Client: Which surface of the target does this antibody Fv cover?

Consultant: A mostly helical face of a tail assembly chaperone E/41/14-like protein from Comamonadaceae, where hydrophobic side chains lie among polar and charged ones. All the structures and rankings here are computed, and none has been checked by experiment.

Client: Here is the target sequence: MSTSTATPSAVPSADVTADSTPAAELHPNTVVLDFPVMRGTETIKSVTLRKPNAGALRGIKLTELLQMDVGSLQLLLPRVTTPTLLRHEVEGLDPADLTALGTELVSFFVRRSIREEFQTT

And here is the starting antibody, numbered sequentially along each chain: VH: QVQLVQSGAEVKKPGASVKVSCKASGYTFTDYFINWMRQAPGQGLEWMGWINFDDGETTYADKFQGRVTFTLDTSISTAYMELSRLRSDDTAVYYCARGVPALIQPLGILIIWGQGTLVTVSS VL: DVVMTQSPLSLPVTLGQPASISCRSSQSREHIPGSGFLHWYLQKPGQSPQLLIYLIRYRFSGVPDRFSGSGSGTDFTLKISRVEAEDVGVYYCMQAIGGLLTFGQGTKLEIK

The predicted pose of the binder on its target:
């Protein structure tokens, strides 16, 4: 793999994964958490989201969800995450991770809308 | 097909007003917002605001508040942008754009763009 | 006020080589960090802008898979795995946050 010798002396940070593929890119609908969730001896480092159905949206106003309403996200995420995030774990998420998960949820509605209007053939 | 067709180029003097039209076709107009942007020669894109085609509700970027007005004529599926008290630095190509349905419009995704309207402000 | 900062502003690239464009949001004090929605546009010479990537990483219909987007929080990247002649133009990131849209300054990609 690595050819060790002709070290260009001036590029130490260039090989720090400039071309690495994030887990989210390799696994659709997956968010890699900046601050993993600790569950006993296990660590949840990434979460995959399912498309919400009508049952999962029970008690949730779509307009509030699409505006990233924290309460709406906290109700929805336990219903649509794999591994399933528990309510208290969602409440303890770093705001950046909560927002990343919310953006992925919102993407389900956008991708369908775009597919329906702009799908060719 | 879905398209936005804008009015032709305009030449105006400082202090005048300009009204640019944006005619929509190929979709249900009341389901979407129209966004307005401009681009000065050699410069980047600048968002001016949006209008909701359903009820005429508007939001204007702070920079243009008080000088820009967005209106609609739903009978001919046309949106308008009027900019008043023109200055030479208002010289730009003005664009209208449509995104996703109104329910998800806050995501700000702009998909269909008009061809642009050059407005030149010179003395 | 949110400011979107792109780097580099000028990007000469050899055909067939990769390209990478960075975009950073200044974050408004009145918004939760990372609460905006980020998109990428390409404006080819003489044309209107066209949507390339929406919501950080999803390619719009018809966009080749050599384009990919990534990032989180305030730092985002557009990558082109192999630049082709039709990729020439100005690339803009744009963030929608709090009902307001903000474009980056643009990155002019040229074939050298």
């Amino acid at each position: 793999m690595s050819t060790s010798t002709a070290t260009p002396s001036a590029v130490p940070s260039a090989d720090v994964t400039a071309d690495s593929t994030p887990a989210a890119e390799l696994h659709p609908n997956t968010v890699v958490l900046d601050f993993p969730v600790m569950r006993g001896t296990e660590t949840i480092k990434s979460v995959t989201l399912r498309k919400p159905n009508a049952g999962a949206l029970r008690g949730i106003k779509l307009t509030e969800l699409l505006q990233m309403d924290v309460g709406s996200l906290q109700l929805l995420l336990p219903r649509v995450t794999t591994p399933t995030l528990l309510r208290h774990e969602v409440e303890g998420l770093d705001p950046a991770d909560l927002t990343a998960l919310g953006t992925e949820l919102v993407s389900f509605f956008v991708r369908r809308s775009i597919r329906e209007e702009f799908q060719t053939t | 097909q879905v398209q936005l067709v804008q009015s032709g180029a305009e030449v105006k003097k400082p202090g005048a007003s300009v009204k640019v039209s944006c005619k929509a076709s190929g979709y249900t107009f009341t389901d979407y917002f129209i966004n307005w942007m401009r681009q000065a020669p050699g410069q980047g894109l600048e968002w001016m605001g949006w209008i909701n085609f359903d009820d005429g509700e508007t939001t204007y970027a702070d920079k243009f508040q008080g000088r820009v007005t967005f209106t609609l004529d739903t009978s001919i599926s046309t949106a308008y942008m009027e900019l008043s008290r023109l200055r030479s630095d208002d010289t730009a190509v003005y664009y209208c754009a449509r995104g996703v349905p109104a329910l998800i419009q806050p995501l700000g995704i702009l998909i269909i763009w008009g061809q642009g309207t050059l407005v030149t402000v010179s003395s | 006020d949110v400011v979107m900062t792109q780097s580099p502003l000028s990007l000469p690239v050899t055909l067939g080589q990769p390209a990478s464009i960075s975009c950073r949001s200044s974050q408004s004090r009145e918004h939760i960090p990372g609460s905006g929605f980020l998109h990428w546009y390409l404006q080819k010479p003489g044309q209107s802008p066209q949507l390339l990537i929406y919501l950080i990483r999803y390619r719009f219909s018809g966009v080749p898979d050599r384009f990919s987007g990534s990032g989180s929080g305030t730092d985002f990247t557009l990558k082109i795995s192999r630049v082709e002649a039709e990729d020439v133009g100005v690339y803009y990131c744009m963030q929608a946050i709090g009902g307001l849209l903000t474009f980056g300054q643009g990155t002019k990609l040229e074939i050298k």

What happens with light-chain Phe60 to Trp, in CDR-L2?

Consultant: That mutant ranks worse than the starting design, which remains our baseline. Both rings lie against target Ile114 and Phe118, but the surroundings change. Heavy-chain Ile111 loses target Ile114, light-chain Tyr54 loses target Arg111, and heavy-chain Leu103 trades target Leu66 for Leu62. Although CDR-H3 also gains target Phe109 and Ser113, the larger ring seems to unsettle its neighbours.

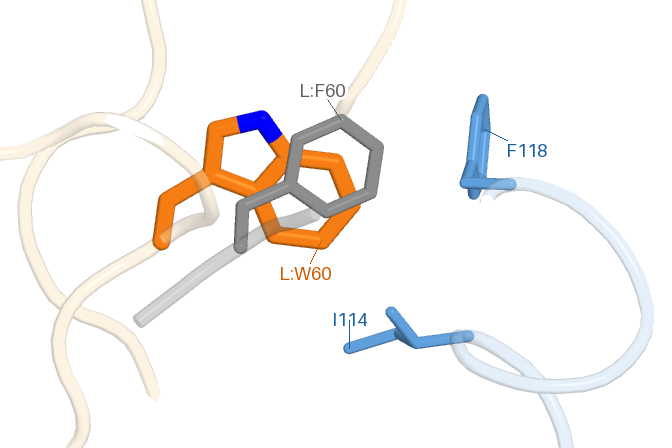
Light-chain Phe60 to Trp beside target Ile114 and Phe118, with the old side chain gray, the new one orange and target residues blue. Dashes in these pictures mark polar contacts in a single prediction; the description keeps to bonds found in a majority of the models.

Client: What about light-chain Ser35 to Tyr, in CDR-L1?

Consultant: The ranking hardly moves, so Ser stays. Serine only grazes target Thr99, and tyrosine, for all its size, only grazes Thr99 and Met68. Elsewhere, light-chain Phe37 gains target Val106 while heavy-chain Leu103 loses target Leu66. The added ring apparently finds little to rest on.

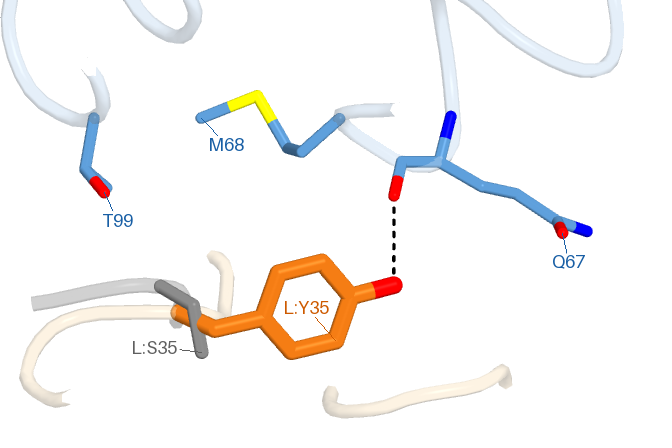
Light-chain Ser35 to Tyr, with target Gln67, Met68 and Thr99.

Client: And light-chain Leu55 to Tyr, in CDR-L2?

Consultant: It ranks worse and is dropped. Leucine sits against target Ser107 and Val110. Tyrosine contacts target Thr103, Val106 and Ser107 and hydrogen-bonds to the Thr103 backbone, but the antibody shifts its position. Heavy-chain Ile109 moves from target Val110 to Ile114, which heavy-chain Val100 also reaches. Making room for the ring probably costs more than the hydrogen bond returns.

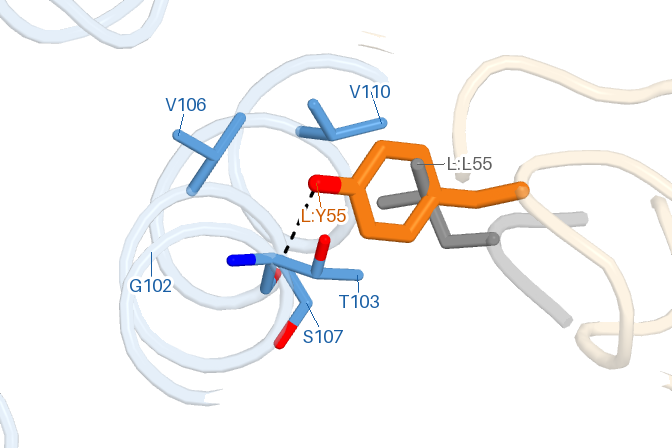
Light-chain Leu55 to Tyr, with target Thr103, Val106, Ser107 and Val110.

Client: How does heavy-chain Leu103 to Val fare, in CDR-H3?

Consultant: About level with the baseline, which keeps Leu. Leucine rests on target Thr63 and Leu66, whereas the shorter valine scarcely reaches them. Light-chain Arg57 also gains a hydrogen bond to the backbone of target Pro28. The lost packing appears to matter little, or to be offset.

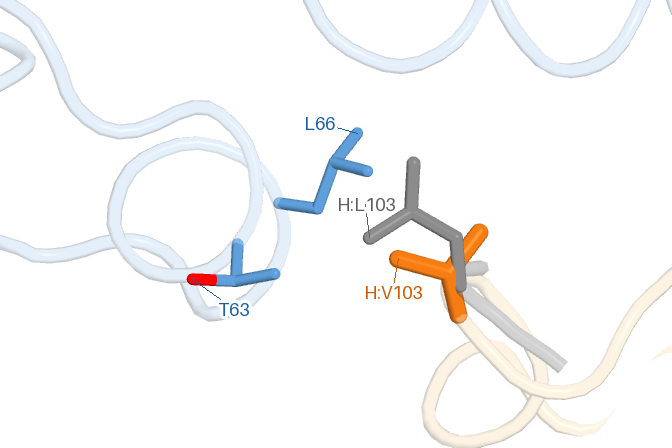
Heavy-chain Leu103 to Val, with target Thr63 and Leu66.

Client: What does light-chain Arg57 to Leu do, in CDR-L2?

Consultant: This substitution ranks worse, so Arg remains. Arginine forms a salt bridge with target Glu104, while leucine finds no lasting contact, and heavy-chain Ile109 loses target Val110 as well. The cause could be the missing charge, or a greasy side chain left in polar surroundings.

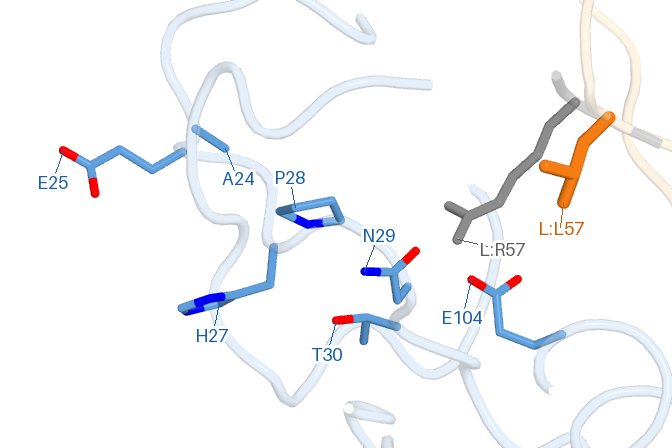
Light-chain Arg57 to Leu, with target residues including Pro28, Asn29, Thr30 and Glu104.

Client: And heavy-chain Ile112 to Val, in CDR-H3?

Consultant: There is no real change in rank, and Ile is kept. Both side chains contact target Phe118, which suggests that the extra carbon of isoleucine is dispensable for meeting that ring.

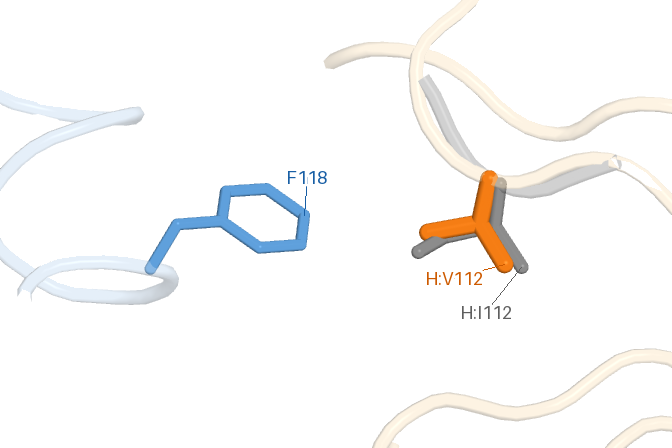
Heavy-chain Ile112 to Val, with target Phe118.

Client: What comes of heavy-chain Leu103 to Glu?

Consultant: It roughly ties with the baseline and is not carried forward. Leucine's packing against target Thr63 and Leu66 dwindles to a faint touch on Leu66. Since both valine and a charged residue are tolerated, this position probably contributes little.

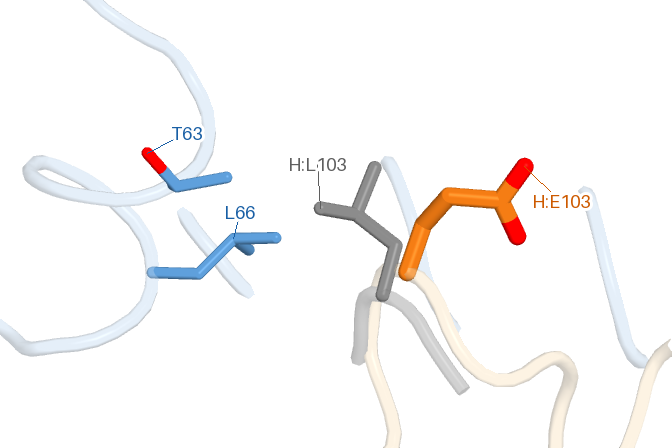
Heavy-chain Leu103 to Glu, with target Thr63 and Leu66.

Client: How about light-chain Pro33 to Leu, in CDR-L1?

Consultant: That one ranks better and becomes the baseline. Proline only skims target Ala96 and Thr99, whereas leucine settles against Leu98 and Thr99. Next door, light-chain Ile32 gains target Ala96, although heavy-chain Tyr32 loses its hydrogen bond to target Glu117. The longer hydrophobic side chain likely reaches surface that proline cannot, and removing the ring may also let the loop adjust.

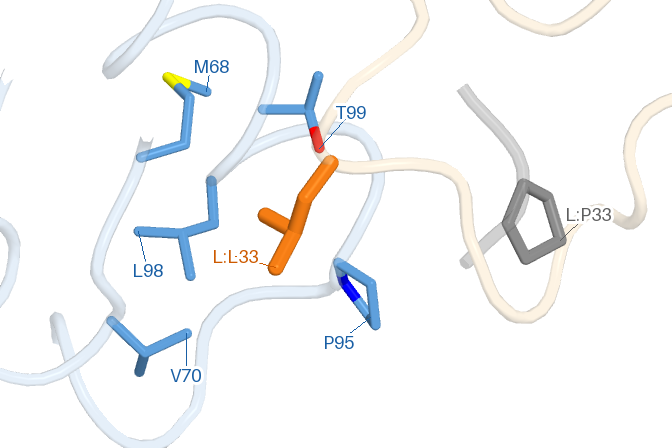
Light-chain Pro33 to Leu, with the old binder laid onto the new pose, near target Met68, Val70, Pro95, Leu98 and Thr99.

Client: On that baseline, what about light-chain Arg57 to Tyr?

Consultant: The mutant ranks worse, and Arg is retained. Here arginine has both its salt bridge to target Glu104 and a hydrogen bond to the backbone of target Pro28. Tyrosine holds no consistent contact, and the binding pose moves. Like leucine, it is bulky and uncharged, which may suit this polar spot poorly.

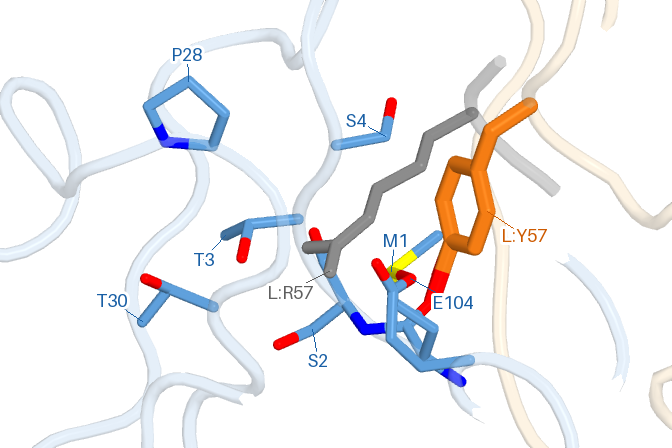
Light-chain Arg57 to Tyr, with target residues including Pro28, Thr30 and Glu104.

Client: And light-chain Gly36 to Asn, in CDR-L1?

Consultant: It ranks about the same, so Gly stays. Glycine brushes target Thr99 and Thr103. Asparagine makes fuller contact with Thr103, and heavy-chain Leu103 picks up target Thr63. The contacts don't explain why these additions bring no benefit.

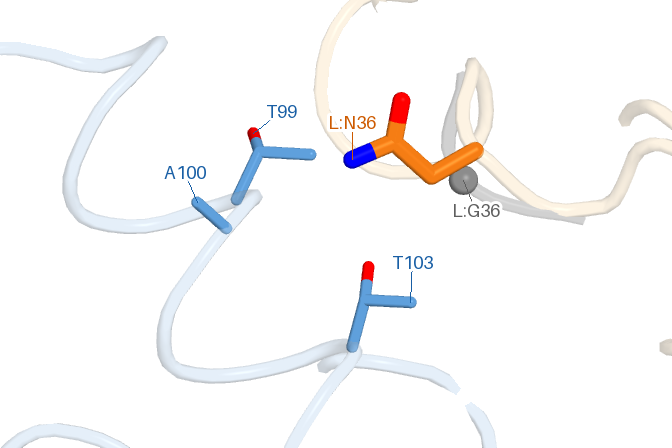
Light-chain Gly36 to Asn, with target Thr99, Ala100 and Thr103.

Client: Where does heavy-chain Ile104 to Phe, in CDR-H3, come out?

Consultant: It ranks better, and joins light-chain Leu33 in the baseline. Just before the substitution, isoleucine contacts only target Leu66. Phenylalanine spans Leu66, Phe109, Val110 and Ser113. Target Val110 also changes partners, gaining heavy-chain Val100 and Leu107 while losing light-chain Tyr54 and Leu55. The broad ring plausibly fills a largely hydrophobic patch between helices that isoleucine only partly covers.

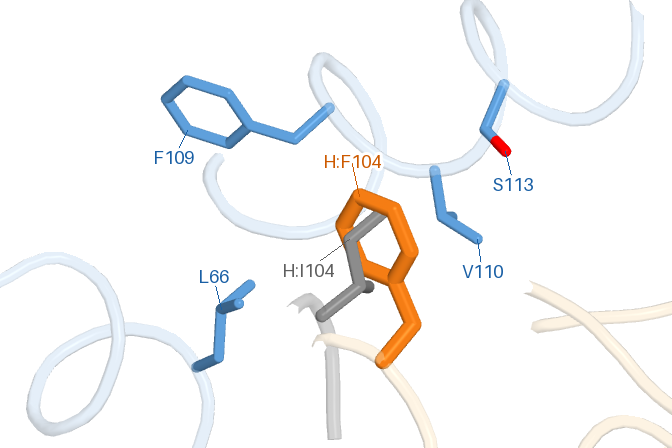
Heavy-chain Ile104 to Phe, with target Leu66, Phe109, Val110 and Ser113.

Client: What about light-chain Arg57 to Ser?

Consultant: The rank is essentially unchanged, and the baseline keeps Arg. The salt bridge to target Glu104 disappears, and serine makes no stable contact in its place. Losing that bridge is therefore unlikely to be the whole explanation for leucine and tyrosine. A small polar residue may be acceptable where a large hydrophobic one is not, though these mutants come from different baselines.

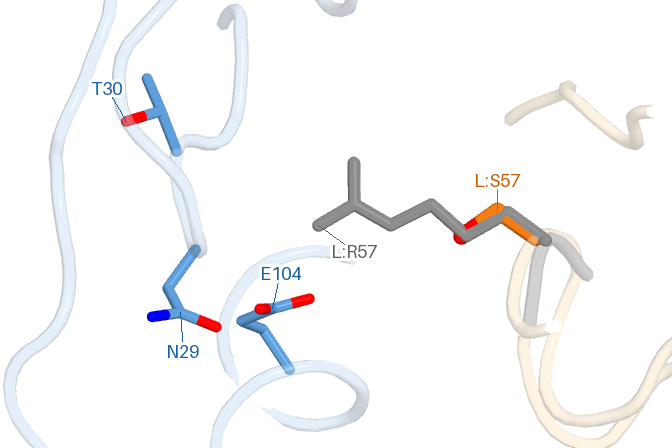
Light-chain Arg57 to Ser, with target Asn29, Thr30 and Glu104.

Client: And light-chain Ile32 to Val, in CDR-L1?

Consultant: Neither better nor worse to speak of, so Ile remains. Both residues contact target Ala96 and hydrogen-bond through their backbone to target Thr99, and valine also meets Pro95. A backbone bond needs no particular side chain, which may explain the tolerance.

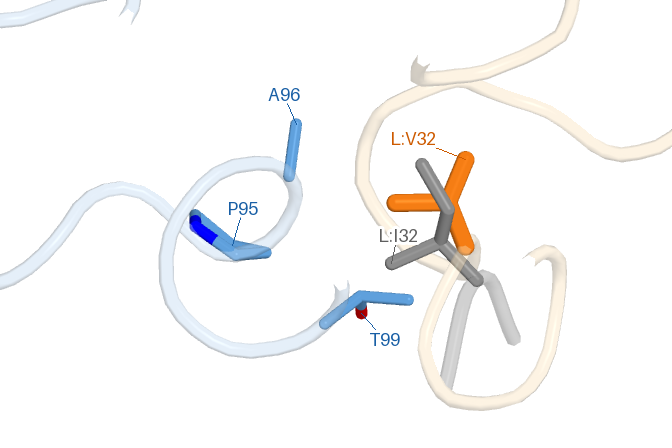
Light-chain Ile32 to Val, with target Pro95, Ala96 and Thr99.

Client: How does light-chain Gly34 to Gln do, in the same loop?

Consultant: This mutant ranks better and is carried forward. Glycine has no persistent contact with the target. Glutamine hydrogen-bonds to the backbone of target Gln67 and lies against Met68. Meanwhile heavy-chain Leu103 gains target Thr63, and light-chain Ile32 loses target Ala96. Glutamine seems long enough to cross the gap, offering an amide to the backbone and a carbon stem to the methionine.

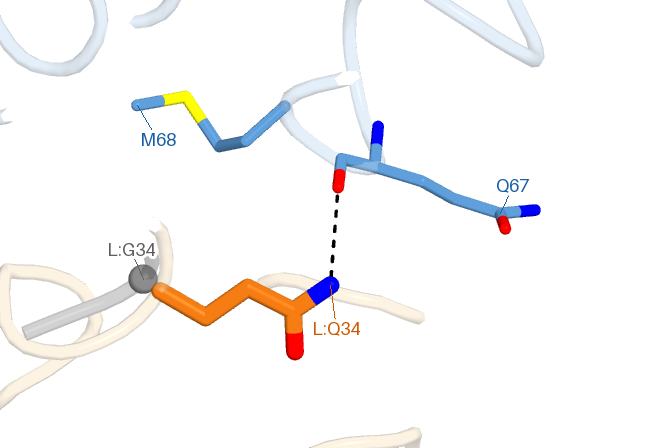
Light-chain Gly34 to Gln, with target Gln67 and Met68.

Client: Which design is best overall?

Consultant: The one combining light-chain Pro33 to Leu, heavy-chain Ile104 to Phe and light-chain Gly34 to Gln. It ranks far better than the start, and its interface is predicted with confidence.

Its sequence is: VH: QVQLVQSGAEVKKPGASVKVSCKASGYTFTDYFINWMRQAPGQGLEWMGWINFDDGETTYADKFQGRVTFTLDTSISTAYMELSRLRSDDTAVYYCARGVPALFQPLGILIIWGQGTLVTVSS VL: DVVMTQSPLSLPVTLGQPASISCRSSQSREHILQSGFLHWYLQKPGQSPQLLIYLIRYRFSGVPDRFSGSGSGTDFTLKISRVEAEDVGVYYCMQAIGGLLTFGQGTKLEIK

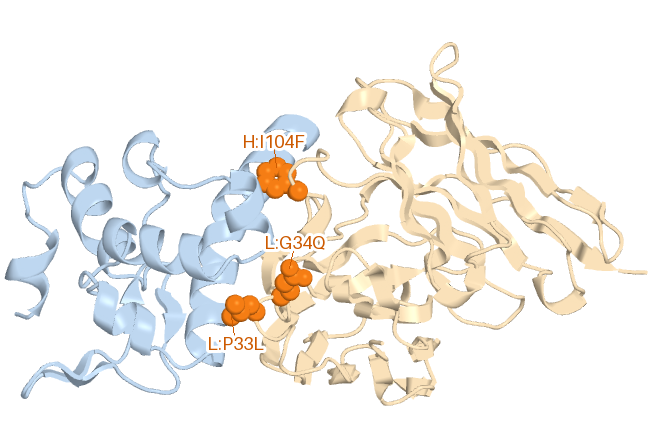
The whole final complex, with the target pale blue, the binder pale orange and side chains that differ from the start as orange spheres.

Client: So what does this target want from a binder?

Consultant: The predictions favor hydrophobic cover over target Leu66, Phe109, Val110, Ile114 and Phe118. That means an aromatic ring at heavy-chain 104, with aliphatic residues at heavy-chain 100, 107, 109, 111 and 112, of which only 112 is tested by a substitution. In CDR-L1, they favor leucine at light-chain 33, which in the final model reaches target Met68, Val70, Leu98 and Thr99, and glutamine at light-chain 34 for the backbone of target Gln67.

In CDR-L2, they prefer light-chain Leu55 and Phe60 to the larger Tyr and Trp. Light-chain 57, facing target Glu104, accepts Arg or Ser, while Leu and Tyr are best avoided. Heavy-chain 103 and 112 and light-chain 32, 35 and 36 tolerate the substitutions tried without benefiting. Overall, the predictions favor added size where it reaches uncovered target surface, and disfavor it where a side chain already fits closely.